Questions and answers on a two-helix binder for a DUF892 family protein

The target, a DUF892 family protein from Bacillaceae (the sequence may be one domain of it): MKTENPVLLIELDDEIRNQQLNEVEKWFEHVLTAQMAFEVVIQKIIPKIQEPHIKEAIEKIEGATKEHQKIAKQLFQLINRNPDIVMDRILGTTVSKLEEGLLTFQDLMAGAVGSWQGMHQLLLLNQQAMGAFAVAEQLGLSLGIKEIVKATFKVVHEKTMHQLLIQEYMLEMAPISILYKQNV

The starting design, a 64-residue minibinder: SRYADMFRRAVEEMFADGDPPTEDEITLLFEIAILVFRASGDFTDDDYREVEAIFEEALERARQ

This is the structural model for those sequences.
Amino acid sequence: MKTENPVLLIELDDEIRNQQLNEVEKWFEHVLTAQMAFEVVIQKIIPKIQEPHIKEAIEKIEGATKEHQKIAKQLFQLINRNPDIVMDRILGTTVSKLEEGLLTFQDLMAGAVGSWQGMHQLLLLNQQAMGAFAVAEQLGLSLGIKEIVKATFKVVHEKTMHQLLIQEYMLEMAPISILYKQNV
Amino acid sequence: SRYADMFRRAVEEMFADGDPPTEDEITLLFEIAILVFRASGDFTDDDYREVEAIFEEALERARQ
């Protein structure tokens, strides 16, 4: 009786916890993909922006992406989930087949998007990445993992500020393009 | 469609010279591409089905 209760309880708690962490890991993959999708688009939009003050602001936003992606990758470690050999290649090396595919994808995208439409696309992707990190923060709170909360809190706040700036400049650019047929 | 063409060419780059990509790498490329395409505003369900078909073929190539 005494030995059965502690062992049985530990196994049930560990199994339930492990299943919960599997679902959290799926969400953390979404956080990383949303962040990378934002990066793909911002890097290809910047050369198309003609107005210097807008371009400089978007370059500053792009400058934050390295830290945000690093945090997205660190989330897996904070739940003691190192991915298999493949995720180690993606998270731990600078050269991977994914990076080669993404560079090609970025180059092909460059011909498809104008500057103001690209800003609208960026607004949607920033909102999606911001939401993904915010849900990760809530998962950290629910799991009692303070390190997740600390890591995601700063990213959520920075992306919130970025959302306002992207929207402001998109609204500045769009009437010029739509009504006057001029690139900004 | 142009979305399917873009995705196919990115996949072919992953399979170029050297070791083939893993299933996880192909899956991450697909997920990233779909997020980007959906943010474009003119990405249709037919476009999605074309891209998904290319993704499934790429997964099968990687298993071989």
């Amino acid at each position: 009786m005494k030995t059965e209760n502690p062992v049985l309880l530990i196994e049930l708690d560990d199994e339930i916890r492990n299943q919960q962490l599997n679902e959290v890991e799926k969400w953390f993959e979404h956080v990383l993909t949303a962040q990378m999708a934002f990066e793909v688009v911002i890097q290809k939009i910047i050369p198309k922006i003609q107005e210097p003050h807008i371009k400089e602001a978007i370059e500053k936003i792009e400058g934050a992406t390295k830290e945000h992606q690093k945090i997205a990758k660190q989330l897996f470690q904070l739940i003691n989930r190192n991915p298999d050999i493949v995720m180690d290649r993606i998270l731990g090396t600078t050269v991977s087949k994914l990076e080669e595919g993404l560079l090609t994808f970025q180059d092909l995208m460059a011909g498809a998007v104008g500057s103001w439409q690209g800003m609208h696309q960026l607004l949607l992707l920033n909102q999606q990445a911001m939401g993904a990190f915010a849900v990760a923060e809530q998962l950290g709170l629910s799991l009692g993992i303070k390190e997740i909360v600390k890591a995601t809190f700063k990213v959520v706040h920075e992306k919130t500020m970025h959302q306002l700036l992207i929207q402001e400049y998109m609204l500045e650019m769009a009437p010029i393009s739509i009504l006057y047929k001029q690139n900004v | 469609s142009r979305y399917a063409d873009m995705f196919r060419r990115a996949v072919e780059e992953m399979f170029a010279d050297g070791d083939p990509p893993t299933e996880d790498e192909i899956t991450l490329l697909f997920e990233i591409a779909i997020l980007v395409f959906r943010a474009s505003g003119d990405f249709t369900d037919d476009d999605y089905r074309e891209v998904e078909a290319i993704f499934e073929e790429a997964l099968e190539r990687a298993r071989q």

Where does the binder sit? Mostly against target helices, on a greasy surface that includes T33, M36, A37, V40, L98 and L102, with F105, L108 and M109 in a neighboring loop. Charged and polar groups lie around it, among them E29, K97, E100 and Q121. In the starting design, binder helix 1 runs from the loop at L108 and M109 toward K97, the loop after it stays near K97, and helix 2 covers the greasy surface and ends near Q121.

How do we know any of this? Every structure and every verdict on binding here is computed; nothing was measured in a laboratory. Each trial changes the template, meaning the best design so far, and is compared with it.

The first trial is I32→A + S40→A, both in binder helix 2. I32 packs against target T33, M36, A37 and L102, while S40 hydrogen-bonds to Q121. I would be grateful to learn whether this variant is expected to keep, gain or lose binding to the target.

Likely to lose binding, and by a wide margin. The model finds no placement it trusts, so there are no new contacts to read. Alanine is smaller than isoleucine and cannot make serine's side-chain hydrogen bond, so both losses may matter. The template is unchanged.

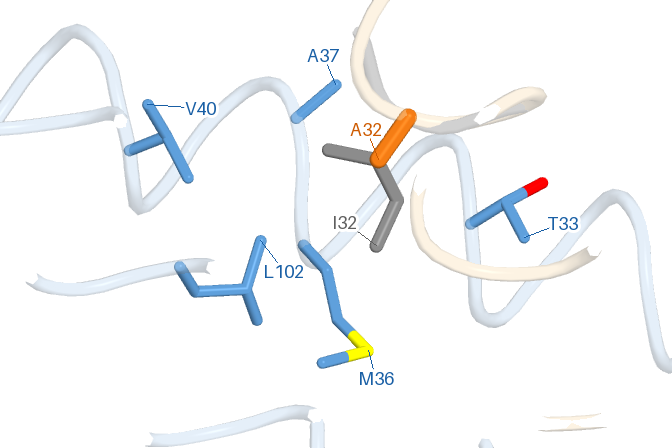
Close-up of I32→A laid onto the earlier design's pose, with the old side chain gray, the new one orange and target residues T33, M36, A37, V40 and L102 blue. Only one of the repeated predictions is pictured each time, with dashes for its possible hydrogen bonds; some don't hold up in repeat predictions, and the text doesn't count them.

Next come E31→K + V36→I, also in helix 2. E31 touches T33 but sits near E29, a like charge. V36 packs on A37, V41, F105 and M109, and its backbone hydrogen-bonds to Q121. What happens to binding if we go with both?

It improves, according to the prediction, and both mutations join the template. K31 now forms a salt bridge with E29, and I36 keeps its neighbors while adding V40. A plausible reading is that an opposite charge suits E29 and a slightly larger greasy side chain suits the pocket, though the trial doesn't separate the two.

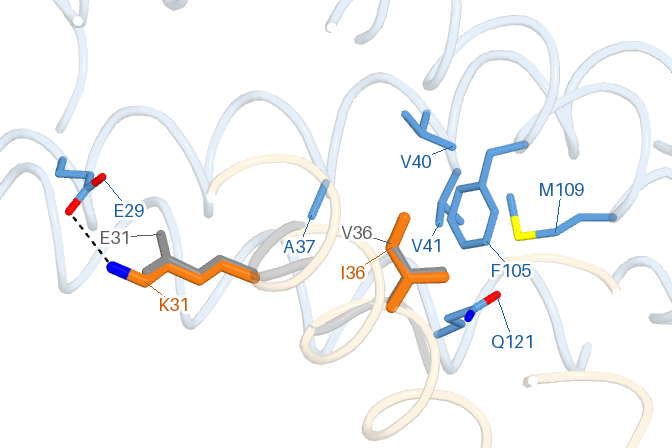
Close-up of V36→I and E31→K, with target residues E29, A37, V40, V41, F105, M109 and Q121.

Now take I36→F + A39→S. In the template, I36 packs on A37, V40, V41, F105 and M109, with its backbone bonded to Q121. A39, one turn along the helix, rests on Q121, L124 and L125. Does the pair help or hurt?

It hurts, and the predicted drop is large. No reliable pose emerges. Phenylalanine is bulkier than isoleucine and serine is more polar than alanine, so either could be at fault. The template stands.

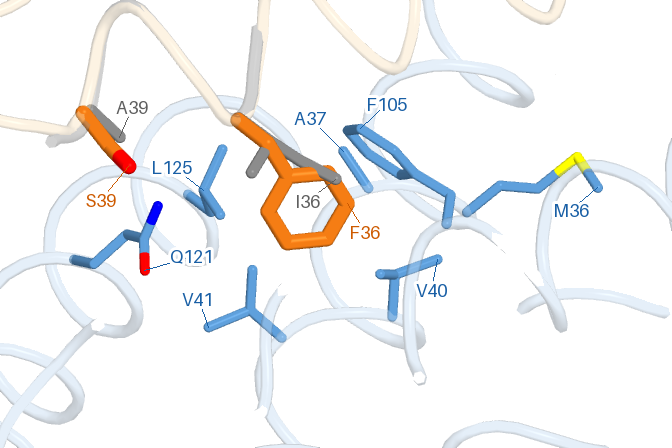
Close-up of I36→F and A39→S laid onto the earlier design's pose, with target residues M36, A37, V40, V41, F105, Q121 and L125.

The next trial is P21→S + A39→I. P21, in the loop between the binder's helices, packs on K97; A39 again rests on Q121, L124 and L125. Is this variant expected to keep, gain or lose binding?

Likely to lose some. S21 has only a slight contact with K97, and I39 meets the same three residues as alanine did. Elsewhere, M6 loses M109, E25 loses L98 and the backbone bond from I36 to Q121 disappears. The extra bulk at 39 may crowd the helix, but the serine could share the blame. Neither mutation is kept.

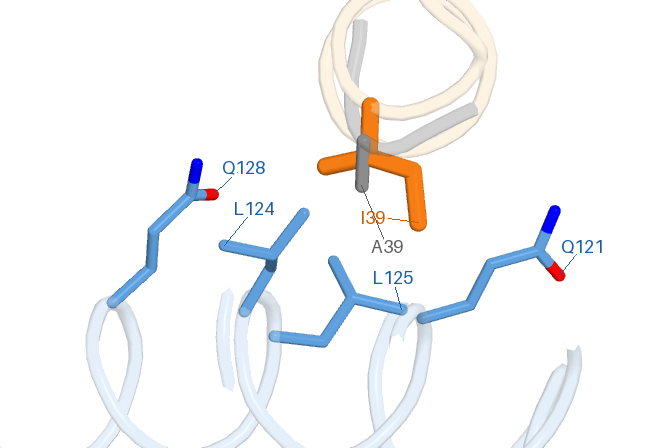
Close-up of A39→I, with target residues Q121, L124, L125 and Q128.

What happens to binding if we go with M6→Q + E25→Q? M6, near the start of helix 1, packs on F105, L108 and M109. E25, at the start of helix 2, packs on K97 and L98.

Binding is predicted to get better, and both glutamines are carried forward. The side chain of Q6 hydrogen-bonds to T104 and to the backbone of T104 and Q106, while still touching F105. Q25 bonds to the backbone of T93 and packs on T94 and K97. The likely reason is polarity: glutamine can hydrogen-bond to exposed backbone where methionine cannot. How much each change contributes is unknown.

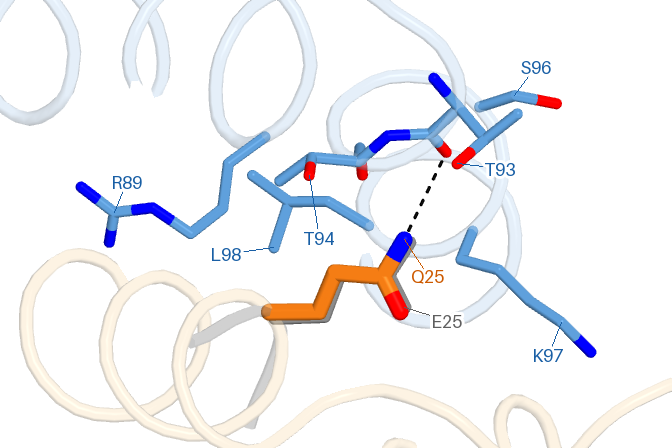
Close-up of E25→Q, with target residues R89, T93, T94, S96, K97 and L98.

Does M14→Y + D17→W help or hurt? M14, in helix 1, packs on K97 and bonds to it through its backbone. D17, in the loop, also makes a backbone hydrogen bond to K97, with its own negative charge close to E100.

Hurts, badly, in the computed ranking. The model gives no dependable placement. Two large aromatic side chains may simply be too bulky for this stretch, though the contacts cannot confirm it. The template is as before.

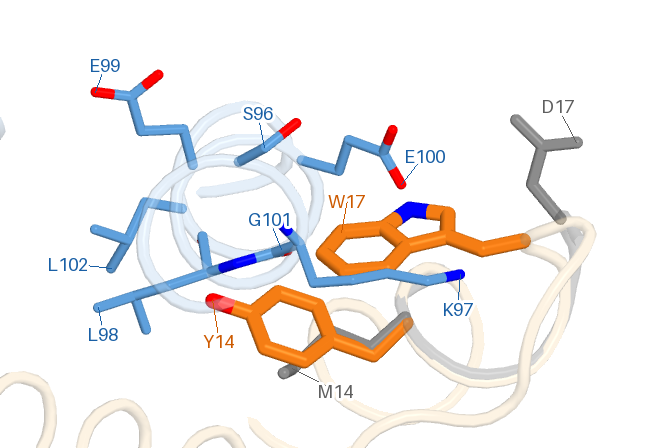
Close-up of D17→W and M14→Y laid onto the earlier design's pose, with target residues S96, K97, L98, E99, E100, G101 and L102.

M14 is tested again, this time as M14→D + I32→Q. M14 still holds K97 as described, and I32 packs on T33, M36, A37, L98 and L102. Would this variant be expected to keep, gain or lose binding?

Likely to lose it, by a large margin. Again no trustworthy pose appears. Glutamine is polar and I32's surroundings are mostly greasy, which offers one probable cause; the aspartate may add another. Both are dropped.

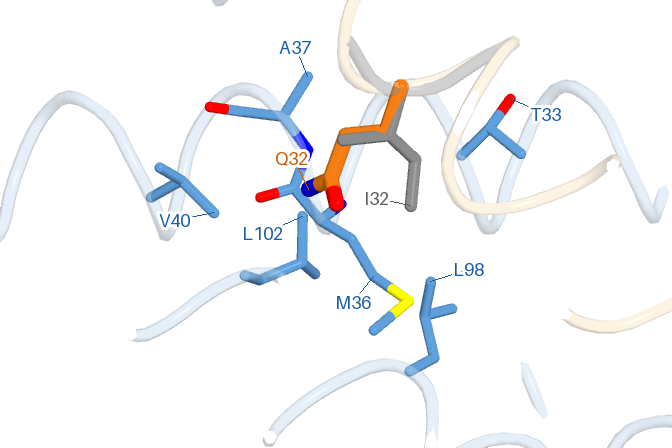
Close-up of I32→Q laid onto the earlier design's pose, with target residues T33, M36, A37, V40, L98 and L102.

What happens if we go with R2→K + L28→M? R2, at the start of helix 1, packs on L108. L28, in helix 2, packs on L98.

Predicted binding improves, and the template takes up both. K2 keeps L108 and adds a side-chain hydrogen bond to its backbone. M28 reaches T33 and I90 as well as L98, perhaps because methionine is long and flexible. One contact, Q25 with K97, is lost, and the two gains remain untangled.

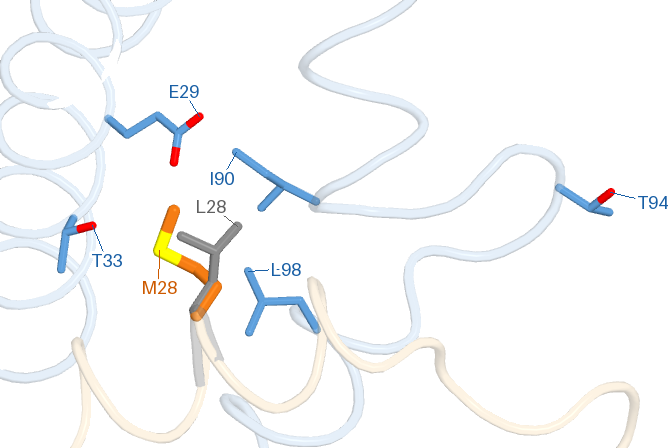
Close-up of L28→M, with target residues E29, T33, I90, T94 and L98.

Does M14→L + I36→F help or hurt? M14 packs on K97 and bonds to it through its backbone; I36 packs on A37, V40, V41 and F105, with its backbone bonded to Q121.

It hurts, with a large predicted loss and no settled pose. This is the second failed pairing for phenylalanine at 36, which fits the idea that the ring is too big there. It remains an inference, since M14 changed too. The template holds.

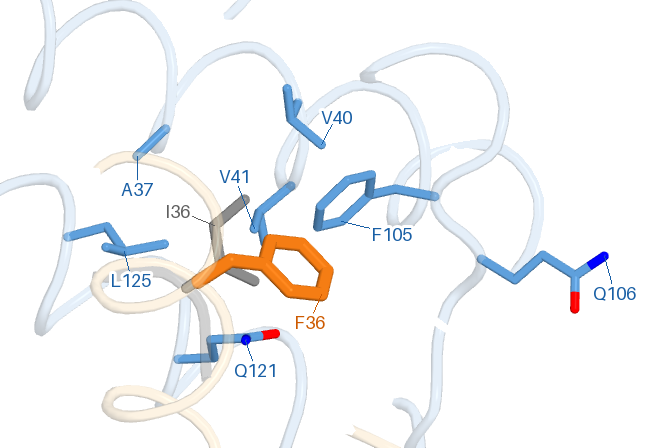
Close-up of I36→F laid onto the earlier design's pose, with target residues A37, V40, V41, F105, Q106, Q121 and L125.

The next pair is R9→Q + L35→F. R9, in helix 1, makes only light contact with T104 and Q106. L35, in helix 2, packs on T33, A34 and A37. Should we expect binding to be kept, gained or lost?

Lost, in part, says the prediction. Q9 packs on L108, and F35 keeps its neighbors while adding H30 and Q128. Yet K2 no longer touches L108, and Q6 loses its bonds to T104. More contact around a larger side chain apparently doesn't make up for that. The template keeps R9 and L35.

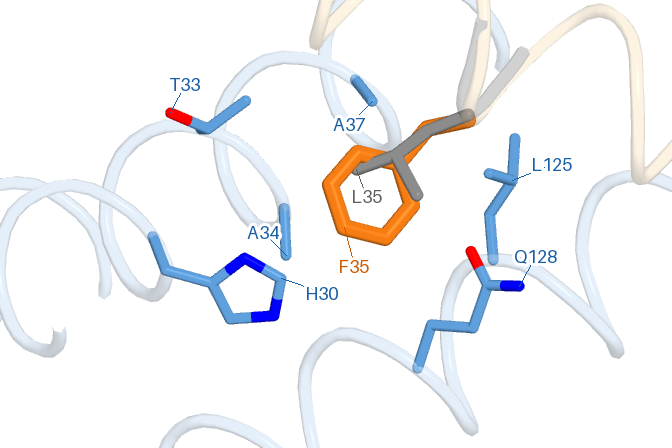
Close-up of L35→F, with target residues H30, T33, A34, A37, L125 and Q128.

What happens to binding with D19→Y + I36→A? D19, in the loop, makes a backbone hydrogen bond to K97. I36 fills the space among A37, V40, V41 and F105.

It gets much weaker by prediction. The binder lands in a different pose, where Y19 has no lasting contact with the target and A36 offers only a backbone hydrogen bond to K73. Alanine is probably too small to hold the greasy pocket, though D19→Y may also contribute. Nothing is carried forward.

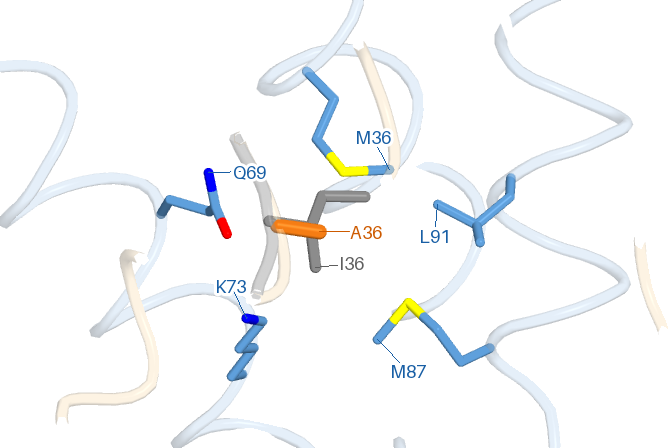
Close-up of I36→A, with the old binder laid onto the new pose and target residues M36, Q69, K73, M87 and L91.

Does A10→L + L35→M help or hurt? A10, in helix 1, packs on G101 and F105 and has a backbone bond to T104. L35 packs on T33, A34 and A37.

Hurts, in the model's view. The pose shifts: L10 touches L98 and G101 but gives up F105 and the bond to T104, and Q6 moves from T104 and F105 to L103. M35 keeps its partners and gains Q128, and D17 gains a salt bridge with K97. The larger side chain at 10 may be what pushes the helix, but that is a guess. The template is retained.

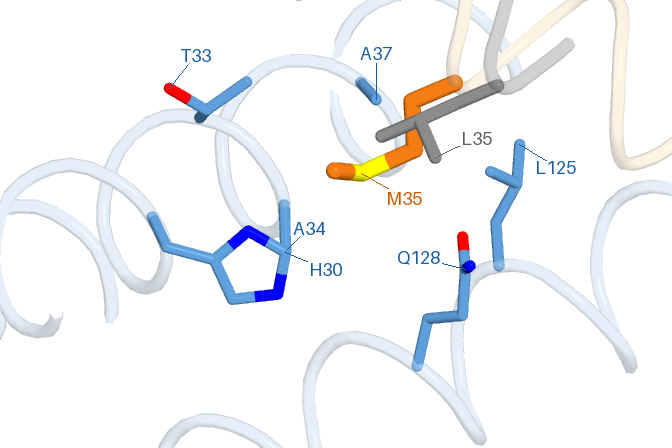
Close-up of L35→M, with target residues H30, T33, A34, A37, L125 and Q128.

Then there is D17→Q + A33→W. D17's backbone bonds to K97, and A33, in helix 2, packs on F105. Is the variant expected to keep, gain or lose binding?

Likely to lose it, heavily. No pose can be relied on. Tryptophan is far larger than alanine and may not fit beside F105; the part played by D17→Q is unclear. Both are set aside.

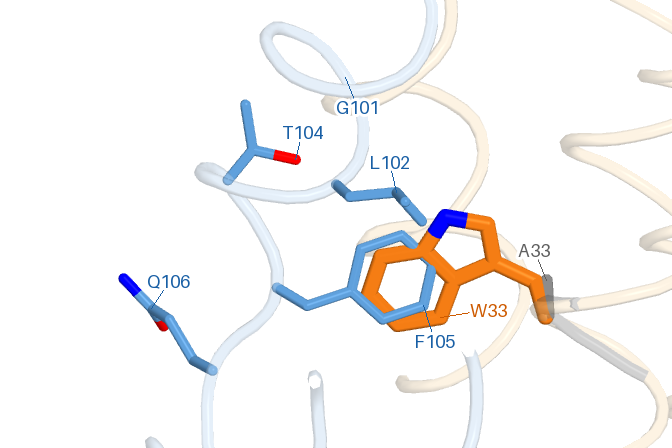
Close-up of A33→W laid onto the earlier design's pose, with target residues G101, L102, T104, F105 and Q106.

What if we go with M14→P + Q25→M? M14 has its packing and backbone bond at K97. Q25 packs on I90 and L91, and its side chain bonds to the backbone of L91.

Binding is predicted to become far weaker. The pose moves, neither new residue keeps a stable contact, and K2 and Q6 lose L108 and T104 respectively. Proline tends to disrupt helices, and methionine cannot replace glutamine's hydrogen bond, so both are suspects. The template stays put.

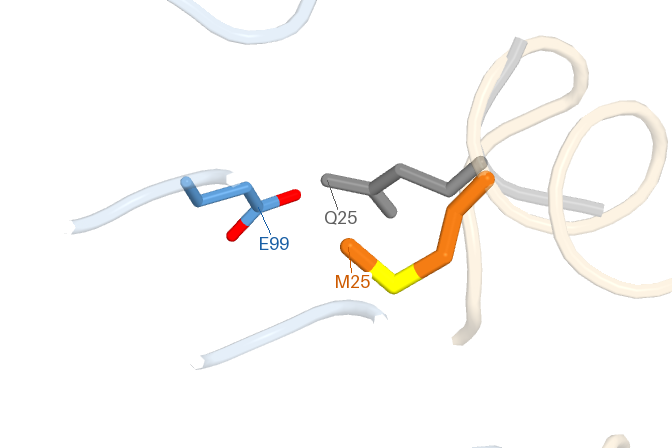
Close-up of Q25→M, with the old binder laid onto the new pose and target residue E99.

Does E13→D + F37→M help or hurt? E13, in helix 1, packs on E100 and T104 despite the like charge of E100. F37, in helix 2, packs on F105.

Hurts, and the computed drop is large. D13, a shorter side chain, has little contact left with E100, while M37 still packs on F105. Q6 loses some hydrogen bonds and I32 loses L98. These changes look too modest to explain so big a fall. The template is untouched.

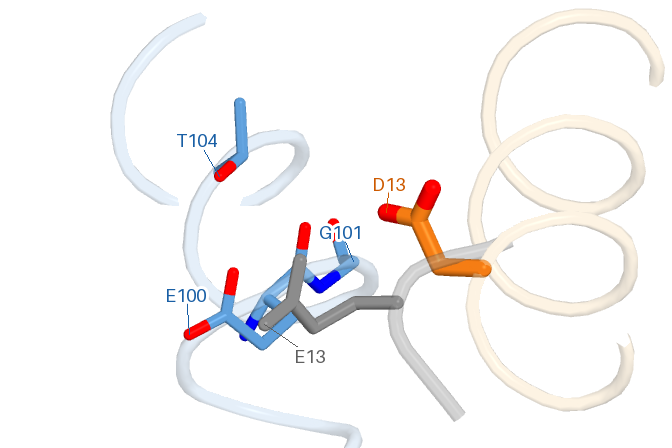
Close-up of E13→D, with target residues E100, G101 and T104.

Last, A10→P + Q25→K. A10 packs on G101 and F105 with a backbone bond to T104; Q25 packs on I90 and L91 and bonds to the backbone of L91. Is binding likely to be kept, gained or lost?

Likely lost, and by a wide margin. The pose shifts, leaving P10 against D88 and K25 in a salt bridge with E99. K2 and Q6 lose their holds on L108 and T104. The new salt bridge doesn't rescue the design, and proline within a helix is a plausible culprit. Neither mutation is kept.

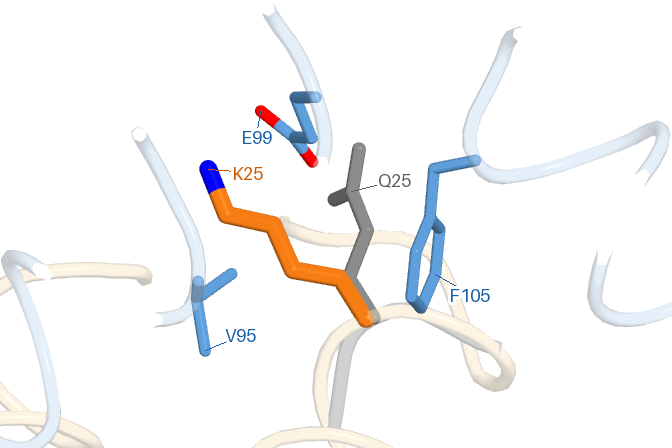
Close-up of Q25→K, with the old binder laid onto the new pose and target residues V95, E99 and F105.

So which design ends up best? The template from R2→K + L28→M, which also carries E31→K, V36→I, M6→Q and E25→Q. It is predicted to bind far better than the start: SKYADQFRRAVEEMFADGDPPTEDQITMLFKIAILIFRASGDFTDDDYREVEAIFEEALERARQ

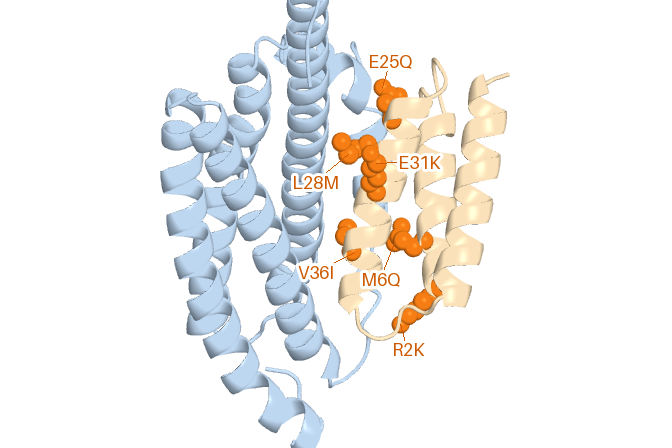
The whole final complex, with the target pale blue, the binder pale orange and the side chains that differ from the start shown as orange spheres.

What, then, does this target want from a binder? The predictions favor a greasy, well-sized core in helix 2. Isoleucine at 32 and 36 serves T33, M36, A37, V40 and their neighbors; every trial that shrinks either one, makes 32 polar or puts phenylalanine at 36 does much worse, always alongside another mutation. Leucine at 35 and methionine at 28 complete this face. Small residues seem to suit 10, 33 and 39, where every larger replacement tried comes with a loss.

At the edges, the predictions favor side chains that hydrogen-bond to target backbone: lysine at 2 for L108, and glutamine at 6 for T104 and Q106 and at 25 for L91. Lysine at 31 answers E29's charge, although that salt bridge is not among the final design's predicted contacts. Near K97, M14, D17 and D19 hold on through their backbones, and all the trials that change them lose heavily. Since each also changes something else, leaving them alone is a cautious preference, not a proven rule.

What is best avoided? By these predictions, proline inside helix 1, large aromatics at 17, 33 or 36, and trading an established contact for a new one that shifts the whole binder.